# What a nanobody needs to bind a carboxymuconolactone decarboxylase-like protein

The target is a carboxymuconolactone decarboxylase-like domain-containing protein from Actinomycetota. Both chains are numbered sequentially.

Target: MKDVPQPYAVFRARFPQILEKNEELGQLIHDHGGPLDDKTRWLIKLGISAASRHNTGVVTHVARARAAGATEEEIIHALLLVIPTCGFPTFMEAYNQIKSE

Starting nanobody: DVQLQESGGGSVQAGGSLTLSCTASGLIDDLIYAGWYRQAPGKERELIATIFASGNTPYKDSVQGRFIITRDNTGDNTKSTVTLQMNRLKPEDTAVYYCNTKERSTQKSTWGQGTRVTVSS

The two are predicted to dock like this:
Amino acid sequence: MKDVPQPYAVFRARFPQILEKNEELGQLIHDHGGPLDDKTRWLIKLGISAASRHNTGVVTHVARARAAGATEEEIIHALLLVIPTCGFPTFMEAYNQIKSE
Amino acid sequence: DVQLQESGGGSVQAGGSLTLSCTASGLIDDLIYAGWYRQAPGKERELIATIFASGNTPYKDSVQGRFIITRDNTGDNTKSTVTLQMNRLKPEDTAVYYCNTKERSTQKSTWGQGTRVTVSS
């Protein structure tokens, strides 16, 4: 689907310095921000994406968590933790993303 | 497609120095970062040094002050060399060292094949 400019590409062309700093900040926090291992960091990010209802983020973070060795039980547990704070519907929206995988 | 080739590994006595190089084939002027990982026998691969497009170079505590990451794309914007200068080497630094890059346009990470470093006491 290439009929219109992608919003990311338009933003990158206009604000490349902001994007560069945001990307660097994200990578610096992930890789150098503390002692948590890679699997744990991706599972936490999965929970954040689910709680924020960012469905593309959920799909990405599940894939990253699996690549870092997370089990399906661990992934589902990270999503279940969303329920007490954000409610069952928010959880279910994220859960639907991973079952269609 | 960017391909990465590490070189400069070998055997050295404790206290010695080695320089690792990572040369990219093809166009790489759109990188978010380049970095060095290492994997000791029986251990997980660990990130030890990163160089961002900004020039910022964070290090893992175990190598801070001993290792220096640099990037050189002098004279040719379509080619870059990433270097890891390793000083005051310890037996604990024995590992296979991997170069890694992340491209901005694809968000894809690319890995080299690795170069072995052995530090004997």

Every structure and every change in binding described here is computed by a model, not measured in the laboratory.

## 1. D29F and F52Y

Both changes fall in loops of the starting nanobody. Asp29, in CDR1, has no steady contact with the target. Phe52, in CDR2, lies against the target's helix residues Glu24, Gln27 and Leu28.

Carrying D29F and F52Y, the binder is predicted to bind the target less readily. The working design remains the starting one. The model finds no reliable placement for this variant, so neither Phe29 nor Tyr52 has contacts worth reading, and the cause stays open.

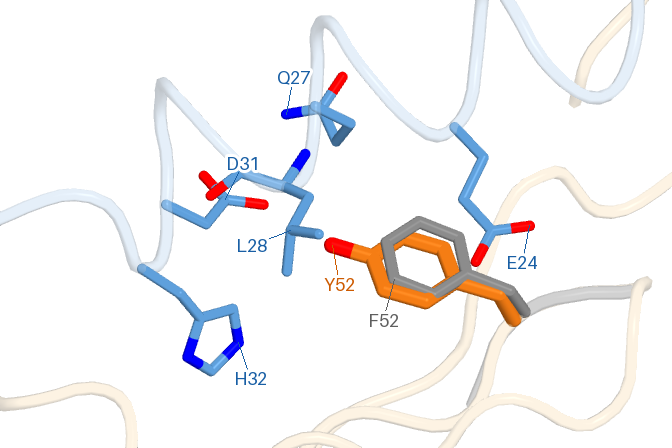
Close-up of F52Y, with the old side chain in gray, the new one in orange and target residues including Glu24, Gln27 and Leu28 in blue. The close-ups each come from a single predicted structure, whose polar contacts are dashed; some don't hold up in repeat predictions, and the text doesn't count them.

## 2. Y33S, A53K and R104Y

Tyr33 (CDR1) rests on the target's Gln27, and Ala53 (CDR2) only grazes Glu20. Arg104 (CDR3) forms a salt bridge with Glu23 but also sits near Arg12, another positive charge.

If you make Y33S, A53K and R104Y together, predicted binding goes up, and all three become part of the working design. Ser33 hydrogen-bonds to Gln27. Lys53 lies along Glu20, though near Arg12. Tyr104 reaches Arg12, Leu19, Glu20 and Glu23. One likely contribution is that uncharged, aromatic Tyr104 gains contact without repelling Arg12, but the three changes are not separated.

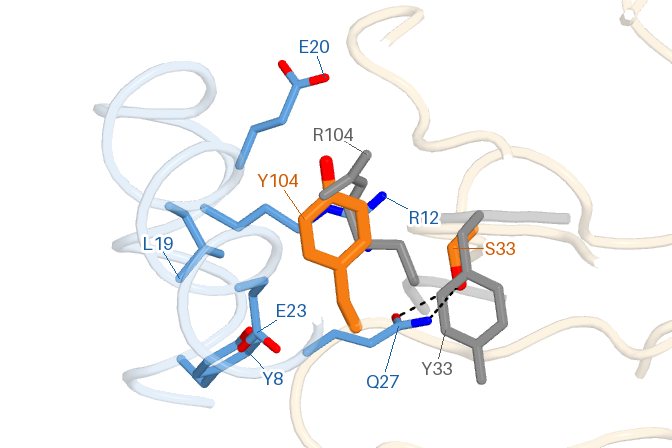
Close-up of R104Y and Y33S, with target residues including Arg12, Glu23 and Gln27.

## 3. I32V, K53S and Y104R

Ile32 (CDR1) sits against the target's Glu20 and Glu23. Lys53 and Tyr104 have the contacts just described.

For I32V, K53S and Y104R, predicted binding is lower, so the working design keeps Ile32, Lys53 and Tyr104. Val32 touches only Glu23, while Ser53 hydrogen-bonds to Glu20. Arg104 regains its salt bridge with Glu23 and its place near Arg12. Ser33 also loses its bond to Gln27. The return of a positive charge beside Arg12 is a plausible part of the loss, but the smaller Val32 may matter too.

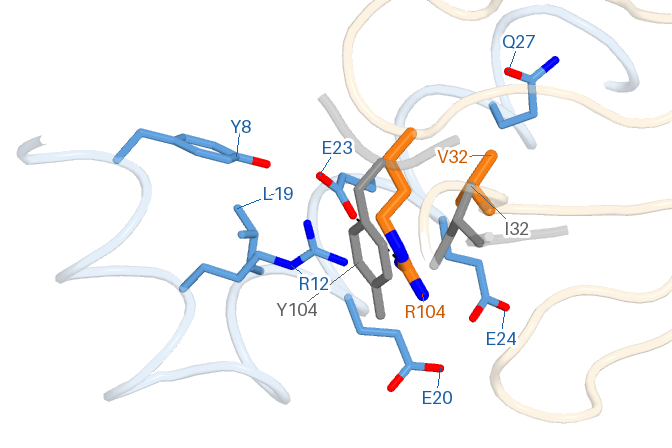
Close-up of Y104R and I32V, with target residues including Arg12, Glu20 and Glu23.

## 4. D29F and P58V

In the working design, the backbone of Asp29 hydrogen-bonds to the target's Arg12. Pro58, in CDR2, touches Leu28 and His32.

The predicted effect of D29F and P58V on binding is neutral, and neither change is carried forward. Phe29 keeps the bond to Arg12, which makes sense because the backbone forms it, not the side chain. Val58 stays against His32 but loses Leu28. Elsewhere, the binder's Gln107 comes to rest on Trp42.

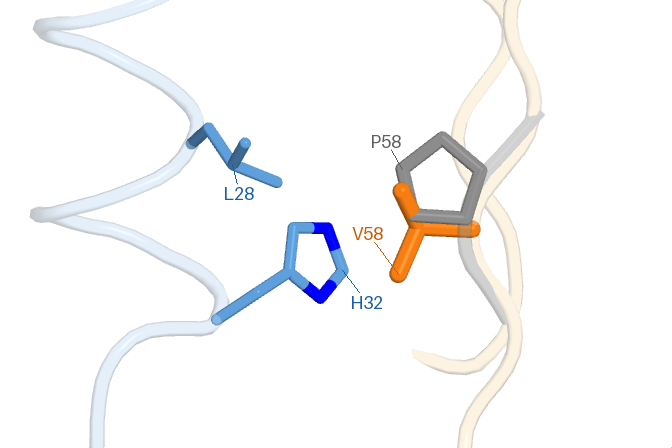
Close-up of P58V, with the target residues Leu28 and His32.

## 5. P58V and T106I

P58V is tried again, now with a change in CDR3. Pro58 still touches the target's Leu28 and His32, and the backbone of Thr106 hydrogen-bonds to Arg64.

If P58V and T106I are introduced, the predicted verdict for binding is improvement. The working design now carries Val58 and Ile106. Val58 again keeps His32 and gives up Leu28, while Ile106 keeps the backbone bond to Arg64. These contacts do not explain the gain. P58V made no clear difference alongside D29F, which hints at a role for Ile106 but does not prove one.

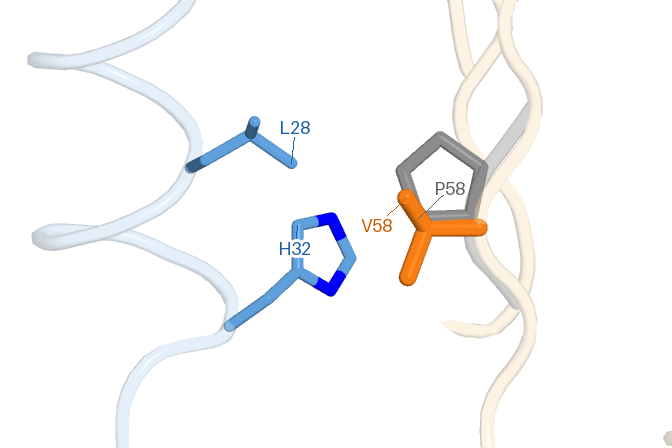
Close-up of P58V in this second pairing, with the target residues Leu28 and His32.

## 6. I28T and F52Y

Ile28 (CDR1) has no steady contact with the target. Phe52 lies against Glu24, Gln27 and Leu28, as at the start.

With I28T and F52Y, this binder is predicted to bind more weakly than the working design, which stays unchanged. Thr28 makes no steady contact either. Tyr52 keeps Glu24 and Leu28 but loses Gln27. Nearby, Asp29 gains a salt bridge with Arg12 while Asp30 loses its own. Tyrosine's extra polar hydroxyl may suit this packing less well than phenylalanine's plain ring.

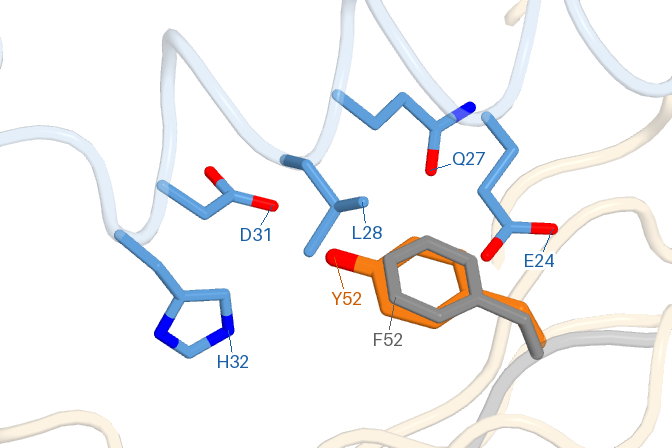
Close-up of F52Y beside I28T, with target residues including Glu24, Gln27 and Leu28.

## 7. D29F and D30W

These neighbors in CDR1 both meet the target's Arg12: Asp29 through a backbone hydrogen bond, Asp30 through a salt bridge.

Given D29F and D30W, the binder is predicted to bind the target more readily, and both changes enter the working design. Yet neither Phe29 nor Trp30 has a steady target contact. Instead, the whole binder shifts. Lys53 now forms a salt bridge with Glu20, and Lys102 in CDR3 reaches Gln27, partly through its backbone. The new side chains' own contacts cannot account for the gain. It may come from the shifted pose, and the pair is not separated here.

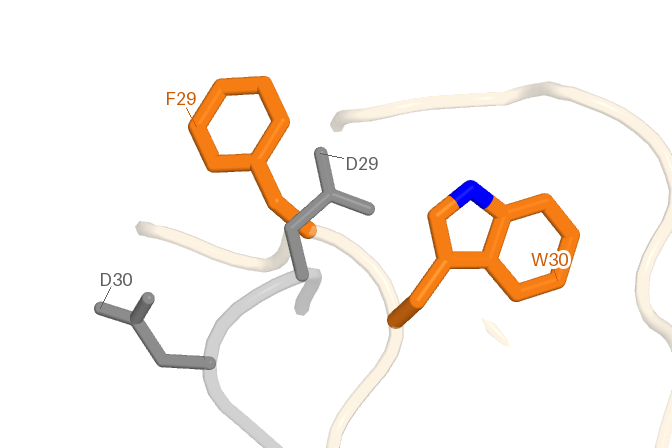
Close-up of D30W and D29F, with the old binder laid onto the new pose and no target residue close enough to be drawn.

## 8. I32N, F52I and E103Y

Ile32 sits against the target's Glu20 and Glu23, and Phe52 against Glu24, Gln27 and Leu28. Glu103, in CDR3, hydrogen-bonds to Tyr8 and forms a salt bridge with Arg12, despite lying close to Glu23, a like charge.

If you make I32N, F52I and E103Y in this binder, predicted binding goes down sharply. The working design stands. No dependable pose emerges, so the new contacts of Asn32, Ile52 and Tyr103 are unknown. One likely cost is that tyrosine has no negative charge to pair with Arg12.

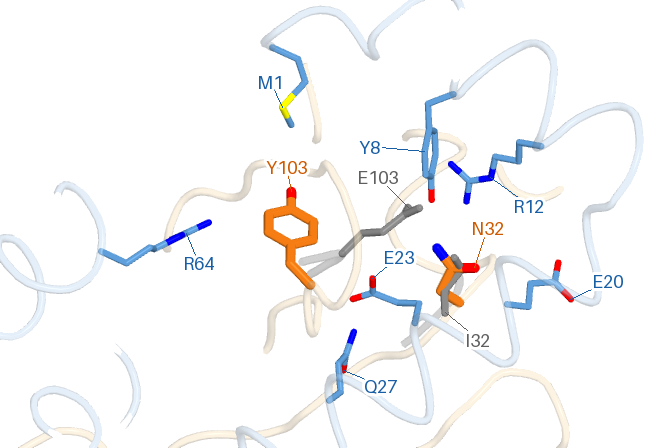
Close-up of E103Y and I32N, with the variant laid onto the earlier design's pose, near target residues including Tyr8, Arg12 and Glu23.

## 9. S33V and S54G

Both serines hydrogen-bond to the target: Ser33 in CDR1 to Gln27, and Ser54 in CDR2 to Glu24.

For S33V and S54G, predicted binding is far lower, and both serines stay in the working design. Val33 still rests on Gln27, but without the hydrogen bond. Gly54 has no steady contact. Phe52 and the backbone of Lys102 also lose their contacts with Gln27. The likely reason is that neither valine nor glycine has a side chain able to hydrogen-bond.

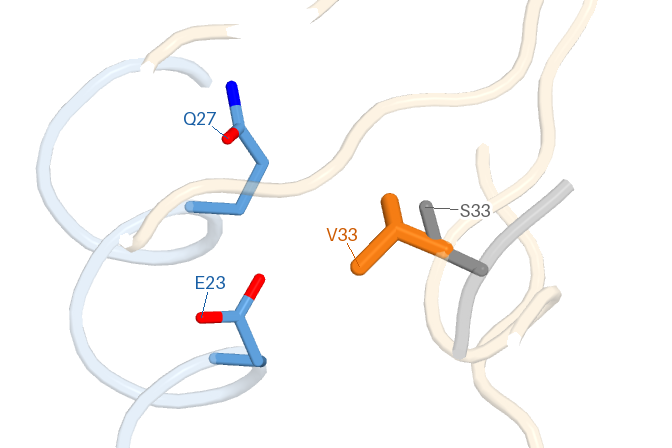
Close-up of S33V, with the target residues Glu23 and Gln27.

## 10. Y104R and Q107Y

Since the shift in pose, Tyr104 touches the target's Gln27, His30, Asp31 and Trp42. It also hydrogen-bonds to Asp31, and its backbone bonds to Glu23. Gln107, also in CDR3, rests on Thr60.

The predicted effect of Y104R and Q107Y on binding is strongly detrimental, so Tyr104 and Gln107 remain. The pose moves again. Arg104 lands on Tyr8 and close to Arg12, while Tyr107 spreads over Trp42, Thr60 and Arg64. Tyr107's broader contact does not rescue the design, perhaps because Arg104 puts a positive charge near Arg12.

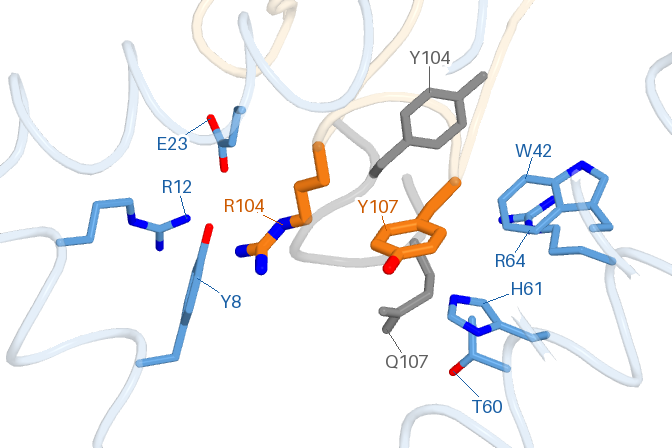
Close-up of Y104R and Q107Y, with target residues including Arg12, Trp42 and Arg64.

## 11. F52P, V58I and E103T

Phe52 lies on the target's Glu24, Gln27 and Leu28, and Val58 on His32. Glu103 holds Tyr8 and Arg12.

If F52P, V58I and E103T are introduced, the predicted verdict for binding is severe impairment. The working design is unchanged. The model again gives no trustworthy placement, so nothing can be said about new contacts at the three positions. Proline lacks the aromatic ring of Phe52, which probably contributes, but the blame cannot be divided.

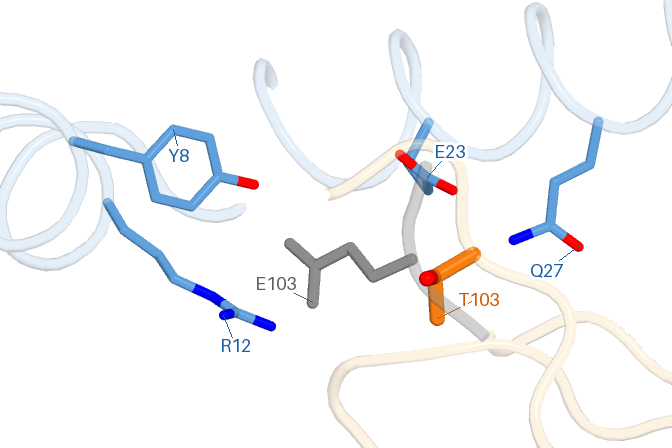
Close-up of E103T, with the variant laid onto the earlier design's pose, near target residues including Tyr8, Arg12 and Glu23.

## 12. T50V and E103Y

Thr50, in CDR2, hydrogen-bonds to the target's His32. Glu103 again supplies the bond to Tyr8 and the salt bridge with Arg12.

With T50V and E103Y, this binder is predicted to bind more weakly than the working design, which keeps both old residues. Val50 still rests on His32 but has no hydrogen bond, and Tyr103 hardly meets Glu23. Tyr104 also lets go of Asp31. Both replacements give up polar or charged pairings, a likely reason for the loss.

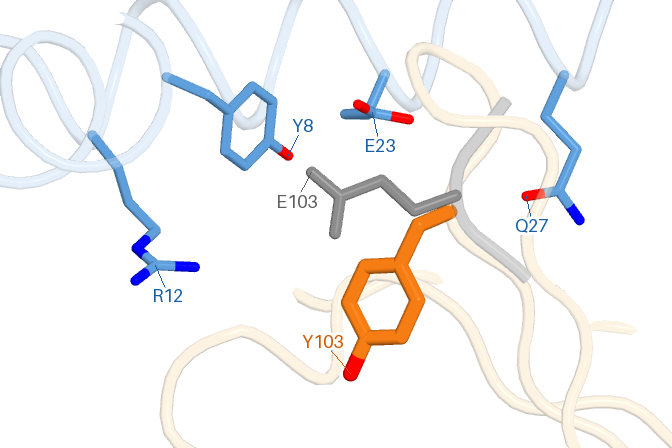
Close-up of E103Y, with target residues including Tyr8, Arg12 and Glu23.

## 13. I32Y and S54K

Ile32 sits against the target's Glu20 and Glu23, and Ser54 hydrogen-bonds to Glu24.

Fitted with I32Y and S54K, the binder is predicted to bind the target far less readily. Ile32 and Ser54 stay. Tyr32 actually reaches further, adding Leu19 to the two glutamates. Lys54, however, loses Glu24 and only brushes Glu20, and Tyr104 gives up Asp31. Lysine may simply be too long to replace serine's close hydrogen bond.

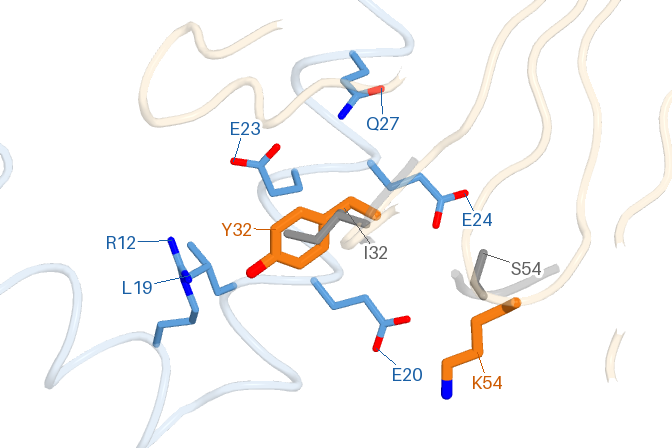
Close-up of I32Y and S54K, with target residues including Leu19, Glu20 and Glu24.

## 14. S33H and T50S

Ser33 hydrogen-bonds to the target's Gln27, and Thr50 to His32.

If you make S33H and T50S in this binder, predicted binding drops far below that of the working design, which is kept. His33 leans on Gln27 without the hydrogen bond. Ser50 keeps its bond to His32 and touches it more closely, so contacts at position 50 do not explain the loss. The pose shifts, and Glu103 no longer rests on Glu23. Histidine's greater bulk at position 33 is one possible cause.

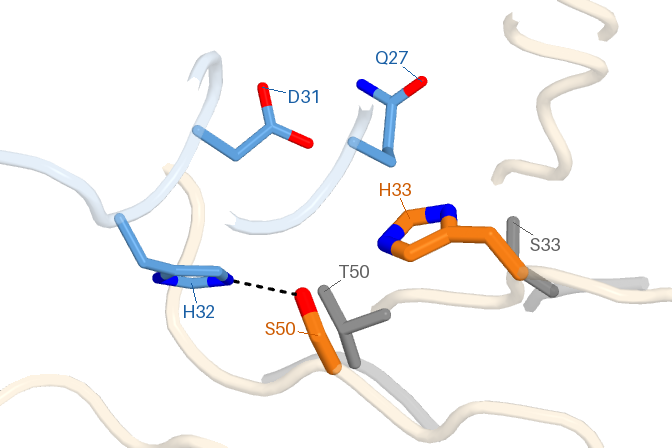
Close-up of T50S and S33H, with the target residues Gln27, Asp31 and His32.

## 15. V58N and Y104L

Val58 rests on the target's His32. Tyr104 spans Gln27, His30, Asp31 and Trp42, with a hydrogen bond to Asp31.

For V58N and Y104L, predicted binding is far lower, and the working design keeps Val58 and Tyr104. Asn58 still touches His32. The pose shifts, leaving Leu104 against Arg12, Leu19, Glu20 and Glu23. Leucine has neither an aromatic ring nor a hydroxyl, so it cannot replace tyrosine's bond to Asp31, a likely part of the loss.

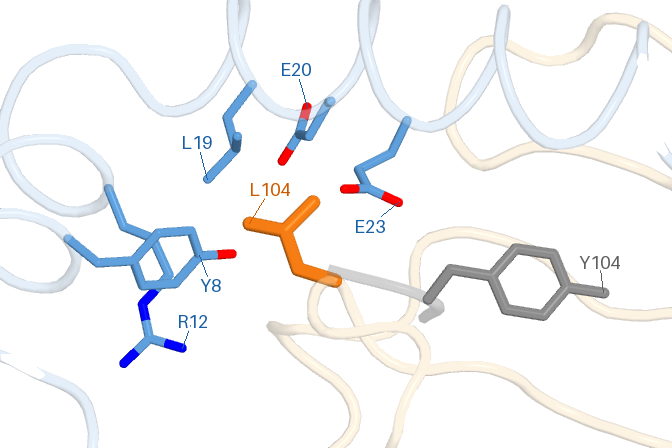
Close-up of Y104L, with the old binder laid onto the new pose, near target residues including Arg12, Glu20 and Glu23.

## 16. I106S and K108R

Ile106 now sits against the target's Tyr8. Lys108, at the end of CDR3, just grazes Arg64.

The predicted effect of I106S and K108R on binding is strongly detrimental, so neither is carried forward. Ser106 loses Tyr8, though its backbone bonds to Arg64. Arg108 still only grazes Arg64. The pose shifts, and Glu103 loses its bond to Tyr8. Small, polar serine probably offers Tyr8 too little hydrophobic surface.

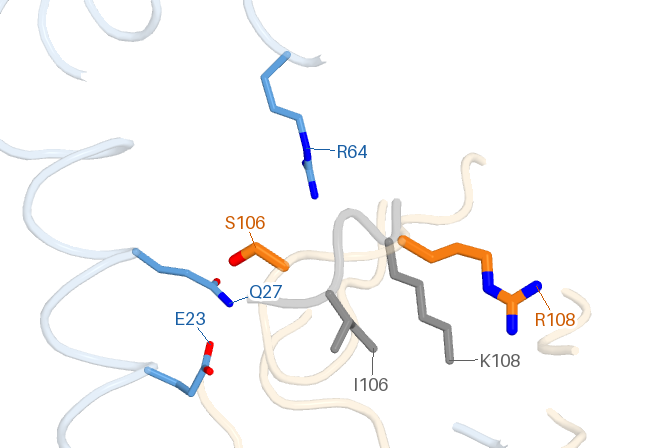
Close-up of I106S and K108R, with the old binder laid onto the new pose, near the target residues Glu23, Gln27 and Arg64.

## The best design

The best design is the one reached in step 7. It carries D29F, D30W, Y33S, A53K, P58V, R104Y and T106I, and is predicted to bind far better than the start. Its interface is modelled with moderate confidence.

Final nanobody: DVQLQESGGGSVQAGGSLTLSCTASGLIFWLISAGWYRQAPGKERELIATIFKSGNTVYKDSVQGRFIITRDNTGDNTKSTVTLQMNRLKPEDTAVYYCNTKEYSIQKSTWGQGTRVTVSS

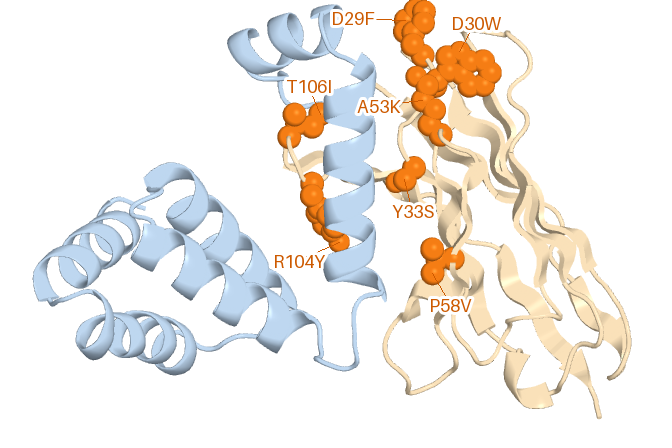
The whole final complex, with the target in pale blue, the binder in pale orange and the side chains that differ from the start as orange spheres.

## What this target wants from a binder

The predictions favor a binder that meets the target's acidic, polar helix surface with matched side chains. Because the changes always come in groups, these lessons are tendencies, not proofs.

In CDR3, they favor tyrosine at 104. Arginine and leucine there both accompany losses, and arginine brings a positive charge near Arg12. Position 103 favors glutamate, which can pair with Arg12; tyrosine and threonine cannot. Position 106 seems to want a hydrophobic residue such as isoleucine facing Tyr8.

In CDR2, they favor phenylalanine at 52, serine at 54 to bond Glu24, and lysine at 53 near Glu20. Threonine at 50 does better than valine or serine, though the contacts do not explain serine's failure. Valine at 58 is acceptable, but its own benefit is unclear.

In CDR1, they favor isoleucine at 32 and a small, hydrogen-bonding serine at 33, facing Gln27. Phe29 and Trp30 help as a pair, for reasons the contacts leave open.

Above all, avoid adding positive charge beside Arg12 at position 104, removing the negative charge at 103, or trading the serines at 33 and 54 for residues that lose their hydrogen bonds.